# Designing a minibinder against the nucleoid-associated protein ckrop_0143

The target is the nucleoid-associated protein ckrop_0143 from Corynebacterium kroppenstedtii.

Target sequence: MAEPDFNEIMAQAQQMQEELQRVQGEIAQSEISGSAGNGLVKVTMKGTGEVTNVTIDKSVVDPDDVDTLQDLVLGALQDANTALQSYAQEKMGPFSQALG

Starting binder: SFDLFDADEFDEDEFEDFADYVLAEFRRLGVNPAFLRYAREYAKLYKRLLRRLREAYKRADPRQRRRIKRLLAEMQEQFQQQFFELLRRFRRRR

Modelled complex:
């Protein structure tokens, strides 16, 4: 297997360091949303996964049907978590290929 | 306070110990699992990069070694700064 030369290794490492630092800062400050029921419940979280807002449409607030609200809240949280994972993976994917 | 690294020198084992410590603390503090998975991936990619530089260091002449050591120190400081700030942020919320 061919070995990369020193200048190539250094340039690649310096570029990668700068890009990783930038990406980490972007993710930590970003906002991610998830929803369920076509927007009846919506959750907002920071890129760190800290939940900062929840909105619930009054039409799903029914004391005689708490199960539907619980399902929608869980779904919105799961959707937000999936979006967070996809966002982080999108940002990290080029680095995995470059370092692989 | 946690004083992990000598500013003039990088040690791959010290990087691993710091990363493992911070990730374990994130878990104990209840950090969101999606972010925790990201943080683990970030640390793994950083480790791969540091390892490639260490392999280059073994073959390098004295001038090249000095350049690699400087870059390793900068990378160590960057990683420590980023993850230590996150740790403080998560601790304030408990």
């Amino acid at each position: 297997m061919a070995e990369p030369d020193f200048n190539e290794i250094m340039a690649q490492a310096q570029q990668m360091q700068e890009e990783l630092q930038r990406v980490q800062g972007e993710i930590a400050q970003s906002e991610i949303s998830g929803s369920a029921g076509n927007g009846l419940v919506k959750v907002t979280m920071k890129g760190t996964g800290e939940v900062t807002n929840v909105t619930i449409d009054k039409s799903v607030v029914d004391p005689d049907d708490v199960d539907t609200l619980q399902d929608l809240v869980l779904g919105a949280l799961q959707d937000a978590n999936t979006a967070l994972q996809s966002y982080a993976q999108e940002k990290m994917g080029p680095f995995s290929q470059a370092l692989g | 306070s946690f004083d992990l690294f000598d500013a003039d020198e990088f040690d791959e084992d010290e990087f691993e110990d710091f990363a493992d410590y911070v990730l374990a603390e994130f878990r104990r503090l209840g950090v969101n699992p999606a972010f925790l998975r990201y943080a683990r991936e970030y640390a793994k990619l950083y480790k791969r990069l540091l390892r490639r530089l260490r392999e280059a260091y073994k073959r390098a002449d004295p001038r090249q070694r000095r350049r690699i050591k400087r870059l390793l120190a900068e990378m160590q400081e960057q990683f420590q700064q980023q993850f230590f700030e996150l740790l403080r942020r998560f601790r304030r919320r408990r």

Every structure and outcome here is a computer prediction, and none comes from an experiment.

## 1. What do D8R, Y38F and Q78N do to the starting binder?

Result: The design comes out ahead in the prediction, and all three substitutions carry forward.

In binder helix 3, Phe38 gives up the tyrosine's hydrogen bond to target Gln24 but still packs against target Gln24, Ile27, Ala88 and Met92. A plain aromatic ring plausibly suits this largely nonpolar patch, and binder Gln82 now bonds to target Gln24 instead. In helix 4, the shorter Asn78 loses a hydrogen bond to target Gln17, which binder Tyr46 takes up. Loop position 8 makes no lasting contact either way. The credit cannot be divided.

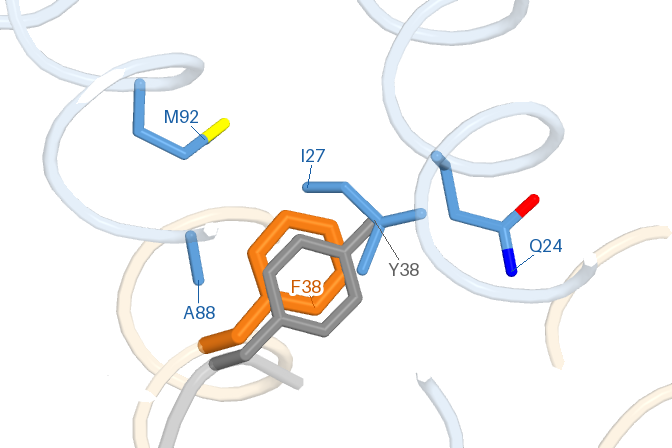
Y38F beside target Gln24, Ile27, Ala88 and Met92, with the old side chain gray, the new one orange and target residues blue. Each close-up shows one of several predicted models, with close polar atoms joined by dashes; the text follows the consensus of the predictions, so the two can differ.

## 2. How do L49F and R89E fare?

Result: This pair falls behind the best design so far.

Binder Leu49, in helix 3, rests against target Ala13, Met16, Gln17 and Leu99. The bulkier phenylalanine trades Gln17 for Gln12, and binder Tyr46 also loses Gln17. In helix 4, Glu89 ends the arginine's salt bridge with target Glu50, putting an acid near another acid. Either change could be the cost.

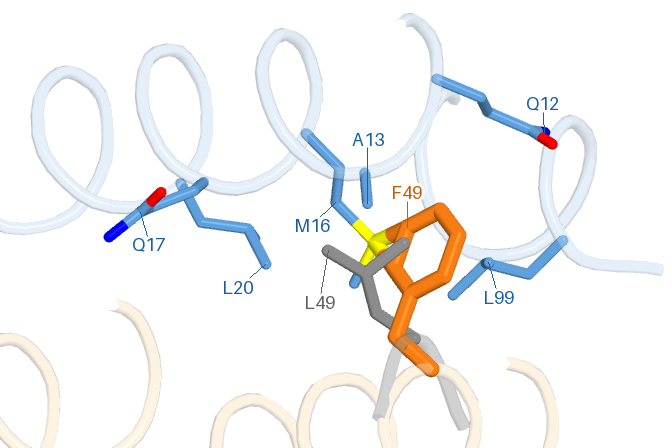
L49F with target Gln12, Ala13, Met16, Gln17, Leu20 and Leu99.

## 3. What happens with Q64E and R67Q?

Result: The prediction is about level, so the best design so far stays.

Both helix 4 positions pack against target Phe6 before and after. That contact probably relies on the side chains' carbon stems more than on the charge at their tips.

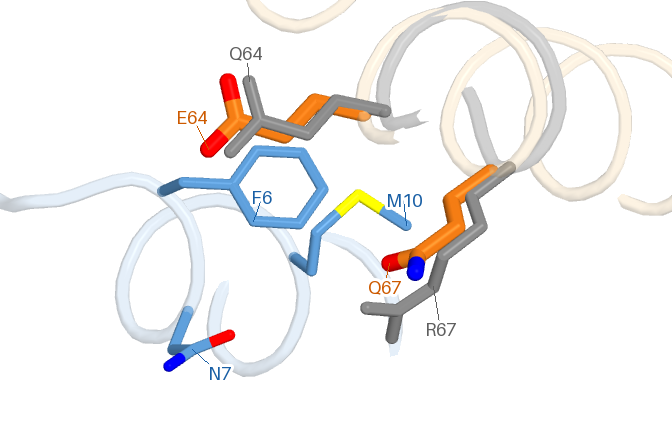
Q64E and R67Q near target Phe6, Asn7 and Met10.

## 4. Where do L49G, R52E and F90H leave the design?

Result: It lands far behind in the prediction.

Glycine removes the binder's Leu49 side chain, leaving only a brush with target Met16, and it tends to weaken helices. Nearby, Glu52 cannot donate the hydrogen bond that arginine made to the backbone of target Ala98, and it loses target Leu99 too. In helix 4, His90 drops the phenylalanine's packing on target Thr48. All three losses may contribute.

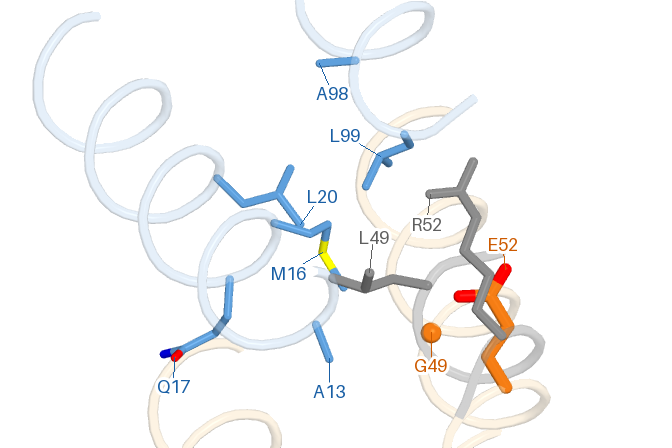
L49G and R52E with target Ala13, Met16, Gln17, Leu20, Ala98 and Leu99.

## 5. What about N32Q and A34V?

Result: The pair comes out far behind, with no reliable placement of the binder on the target.

In the best design so far, binder Asn32 sits in a loop, touching target Gly49 and hydrogen bonding to target Asn81. Binder Ala34, early in helix 3, tucks against target Leu84 and Gln85. Both replacements are larger, so crowding is possible, but there are no trustworthy new contacts to check.

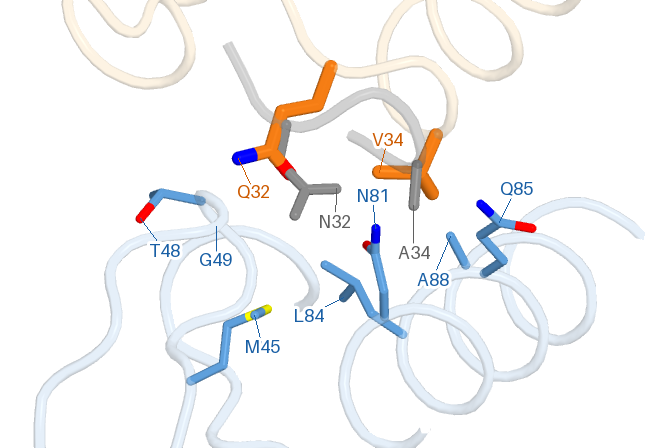
The site of N32Q and A34V, with target Thr48, Gly49, Asn81, Leu84 and Gln85.

## 6. How does the binder respond to R48K, L71F and N78S?

Result: The design roughly ties, and the substitutions are not kept.

In helix 4, Phe71 retains the leucine's contacts with target Met10 and Gln14 and adds Ala13, while Ser78 forms a hydrogen bond to target Gln21. In helix 3, Lys48 only grazes target Leu99, where arginine packed. Small gains and losses may cancel.

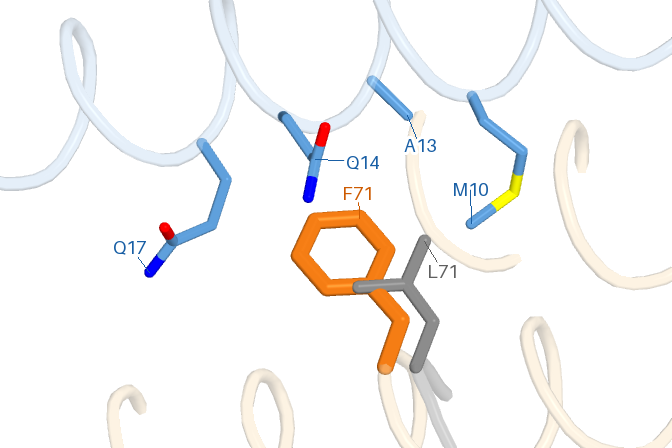
L71F beside target Met10, Ala13, Gln14 and Gln17.

## 7. What do Y42Q and R67Y change?

Result: The prediction puts this design behind.

Binder Tyr42, in helix 3, covers target Leu20, Gln24 and Met92. Glutamine keeps the latter two but swaps packing on Leu20 for a hydrogen bond to its backbone. Binder Tyr67 still touches target Phe6. Since position 67 tolerated glutamine, losing the ring at 42 is the likelier cause, though this is not isolated.

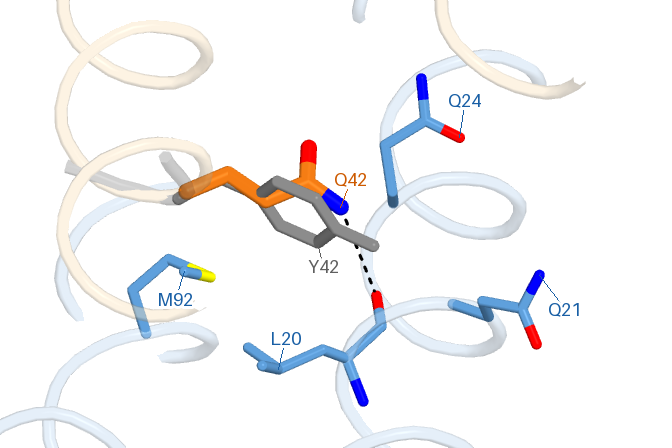
Y42Q with target Leu20, Gln21, Gln24 and Met92.

## 8. How do L86F and F90R compare?

Result: They finish far behind the best design so far.

Near the end of binder helix 4, Leu86 lightly touches target Gln24 and Thr48. Phe86 packs on Thr48, but Arg90 loses the contact that Phe90 had there and finds no stable partner, even with target Glu50 nearby. Moving the ring one helical turn apparently does not replace the original arrangement.

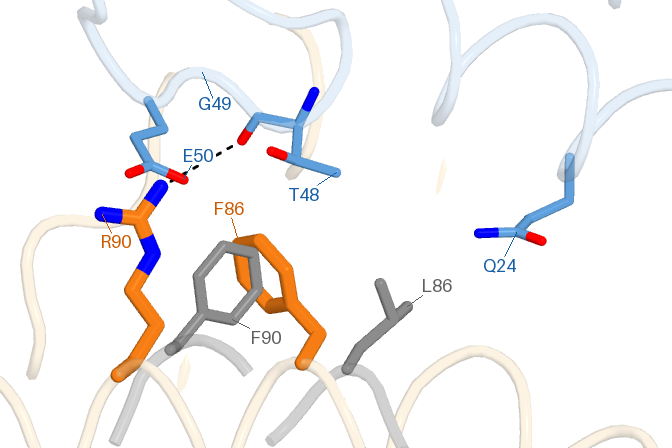
L86F and F90R near target Gln24, Thr48, Gly49 and Glu50.

## 9. What is the effect of I68V and Q82E?

Result: This pair moves ahead in the prediction and joins the best design so far.

Both lie in binder helix 4. Although smaller than isoleucine, Val68 keeps target Phe6 and also reaches Met10, perhaps through closer seating of the helix. Glu82 still packs on target Gln21 but loses the hydrogen bond to Gln24. Binder Arg93 regains a salt bridge with target Glu50. Which substitution helps is unresolved.

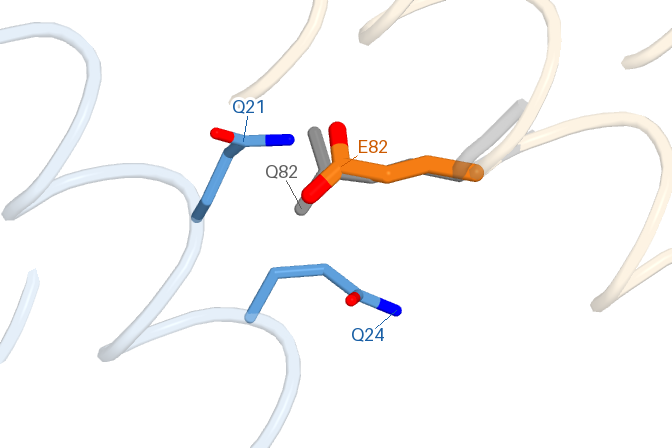
Q82E beside target Gln21 and Gln24.

## 10. What follows from R37F and Q64A?

Result: The design comes out behind.

In binder helix 3, Arg37 hydrogen bonds to target Gln85. Phenylalanine packs against target Gln85 and Gln89 but cannot make that bond, and may be a poor match for their polar amides. Binder Ala64 still touches target Phe6, though its smaller surface could also cost something.

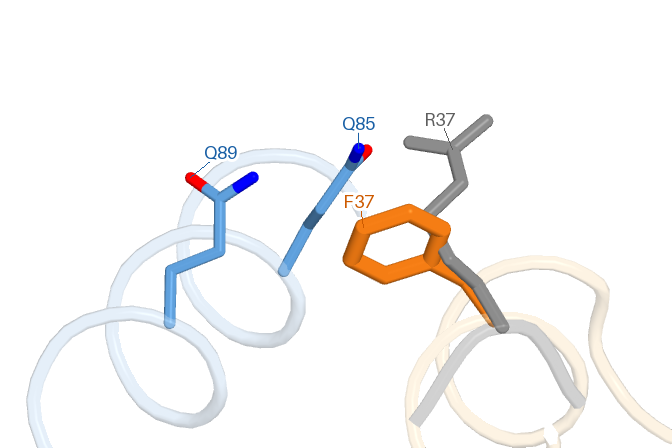
R37F with target Gln85 and Gln89.

## 11. How do A39L and K44R perform?

Result: The prediction places them ahead, and both carry forward.

Neither helix 3 position had a lasting target contact. Now Arg44, with its longer reach and broad hydrogen-bonding tip, bonds to the backbone of Gly100, the target's last residue. Leu39 only skims target Gln24. Binder Arg48 also gains target Gly100, and binder Phe35 gains target Ala28 and Gly47. Better engagement at both ends of the helix may explain the gain.

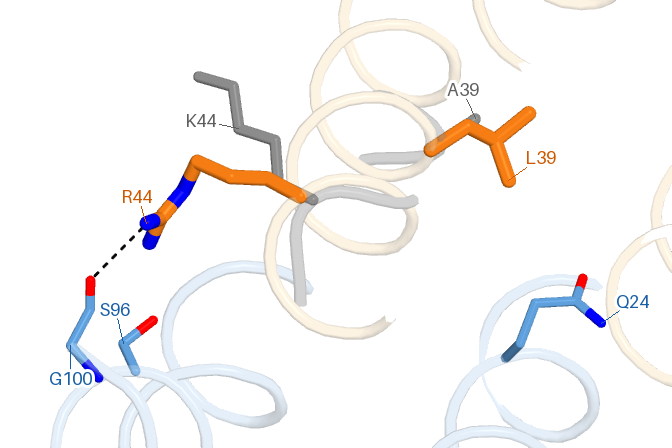
A39L and K44R with target Gln24, Ser96 and Gly100.

## 12. What happens with A34P and L86H?

Result: The design drops far behind in the prediction.

Binder Pro34 keeps the alanine's contact with target Leu84 and adds Asn81 and Gln85. Binder His86 replaces leucine's packing on target Gln24 with a hydrogen bond. Farther away, binder Arg52 loses its bond to target Ala98. The local contacts alone do not explain so large a fall.

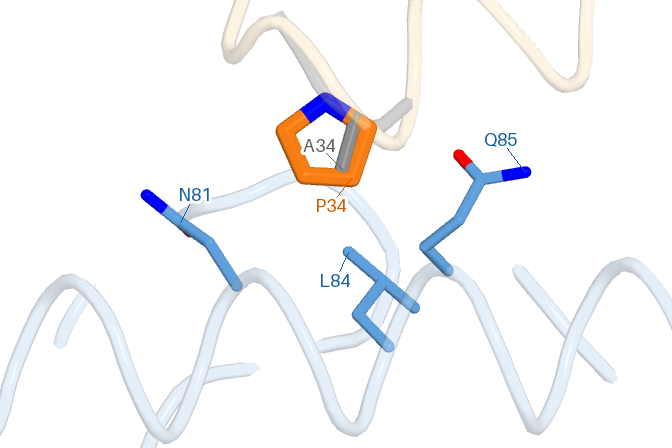
A34P beside target Asn81, Leu84 and Gln85.

## 13. How about A34L and R52E?

Result: This pair trails by a wide margin.

Binder Leu34 touches target Asn81 and Gln85 but loses Leu84, as if too large for the alanine's niche, and binder Arg37 loses its bond to Gln85. Binder Glu52 again forfeits the backbone bond to target Ala98. Both designs with R52E fare badly, although neither tests it alone.

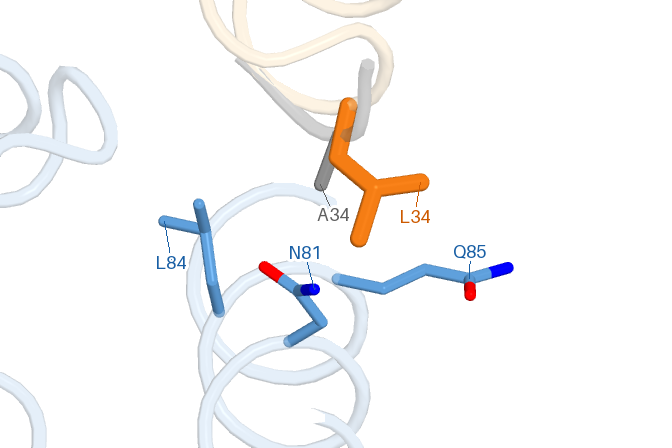
A34L beside target Asn81, Leu84 and Gln85.

## 14. What do A34P, Q64E and M75I do together?

Result: They come out about even, leaving the best design so far in place.

Binder Pro34 again meets target Asn81, Leu84 and Gln85, and proline is often tolerated in a helix's first turn. In helix 4, Glu64 keeps target Phe6, and Ile75 keeps the methionine's contact with target Gln17. With proline tolerated here, L86H becomes the main suspect in round 12.

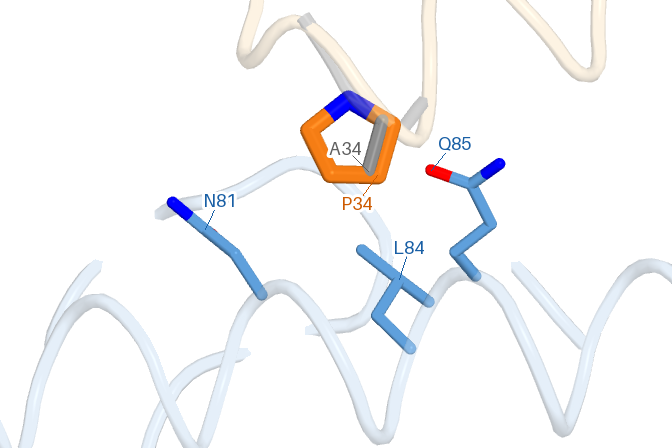
A34P with target Asn81, Leu84 and Gln85.

## 15. Where do F35L and L71F land?

Result: Far behind in the prediction.

Early in binder helix 3, Phe35 spans target Ile27, Ala28, Gly47 and Thr48. Leucine reaches only Gly47 and Thr48. Binder Phe71 keeps target Met10 and Gln14 and adds Ala13 and Gln17. Because L71F was part of a tie in round 6, the lost ring at 35 is the more probable cause.

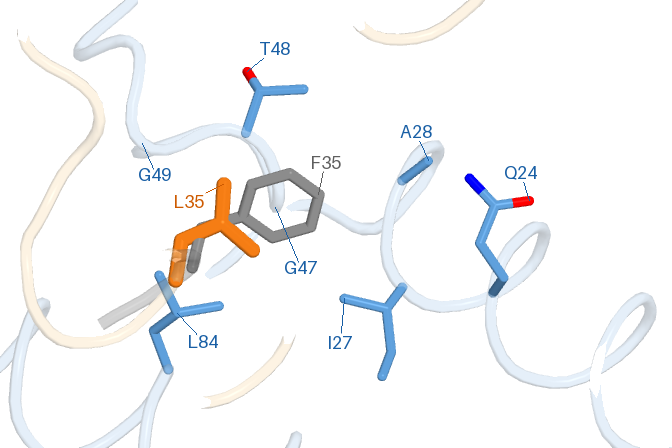
F35L with target Ile27, Ala28, Gly47 and Thr48.

## 16. What comes of A19Q, R40K and L86H?

Result: The design ends up far behind the best design so far.

Binder positions 19, in helix 2, and 40, in helix 3, have no lasting target contact before or after. His86 packs on target Gln24, as leucine did, and adds a hydrogen bond. Contacts do not account for the drop, but its recurrence points to L86H. Burying a polar ring may be costly, or leucine may support the binder's own fold.

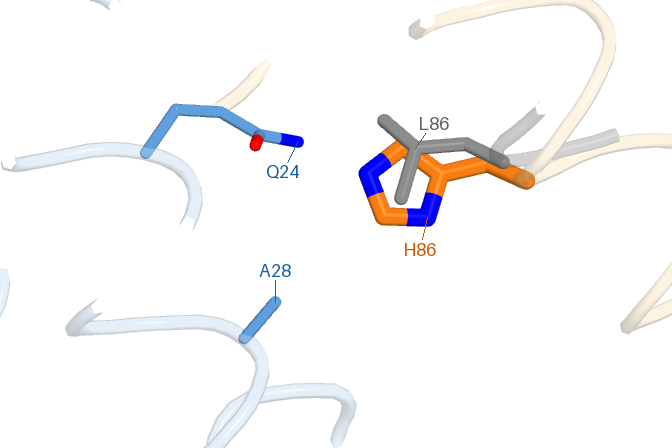
L86H near target Gln24 and Ala28.

## 17. How do A60M and R93Y affect the design?

Result: It comes out far behind, and the binder shifts on the target.

In a binder loop, Met60 packs on target Met1 and Phe6, where alanine only grazed Phe6. At the end of helix 4, Tyr93 touches target Glu50 but lacks arginine's complementary charge. In the shifted pose, binder Asn32 loses target Gly49 and Asn81, and binder Ala34 loses target Leu84. Either substitution could drive the move.

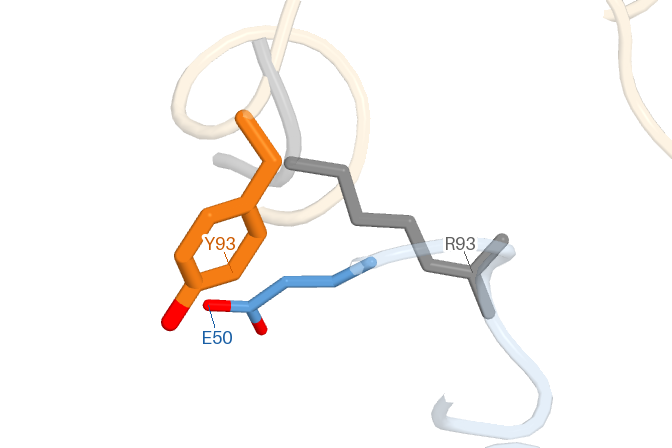
R93Y near target Glu50, with the old binder laid onto the new pose.

## The best design and what this target wants

The best design overall comes from round 11 and carries D8R, Y38F, A39L, K44R, I68V, Q78N and Q82E. It is far ahead of the start in the prediction, with a confidently modelled interface.

Final binder: SFDLFDAREFDEDEFEDFADYVLAEFRRLGVNPAFLRFLREYARLYKRLLRRLREAYKRADPRQRRRVKRLLAEMQENFQQEFFELLRRFRRRR

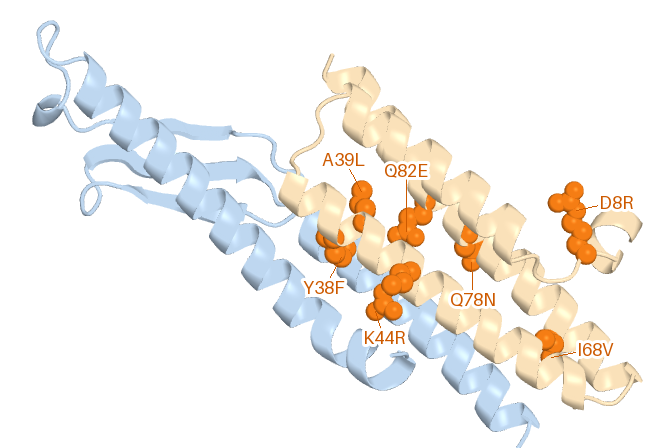
The final complex, with the target pale blue, the binder pale orange and side chains that differ from the start as orange spheres.

Because substitutions came in groups, preferences at single positions are inferences. The predictions favor a hydrophobic stripe along binder helix 3: Phe35 against target Ile27, Ala28, Gly47 and Thr48, rings at 38 and 42 around target Gln24 and Met92, and leucines at 45 and 49 against target Leu99. Just before it, they favor Asn32 bonded to target Asn81 and a compact alanine or proline at 34.

Along the edge, they favor binder arginines: Arg37 for target Gln85, and Arg44, Arg48 and Arg52 for the backbone of the target's tail.

In helix 4, they favor Val68 against target Phe6 and Met10, Leu86 and Glu82 by target Gln24, where Glu82 hydrogen bonds in the final model, and Phe90 on target Thr48. Arginines at 89 and 93 suit the area around target Glu50. Binder positions 64, 67, 71, 75 and 78 allow some variation.

The predictions argue against removing the rings at 35, 42 or 90, replacing Leu49 with glycine or phenylalanine, putting valine or leucine at 34, histidine at 86, or an acid at 52 or 89. An added hydrogen bond or contact is not, by itself, a sign of stronger predicted binding.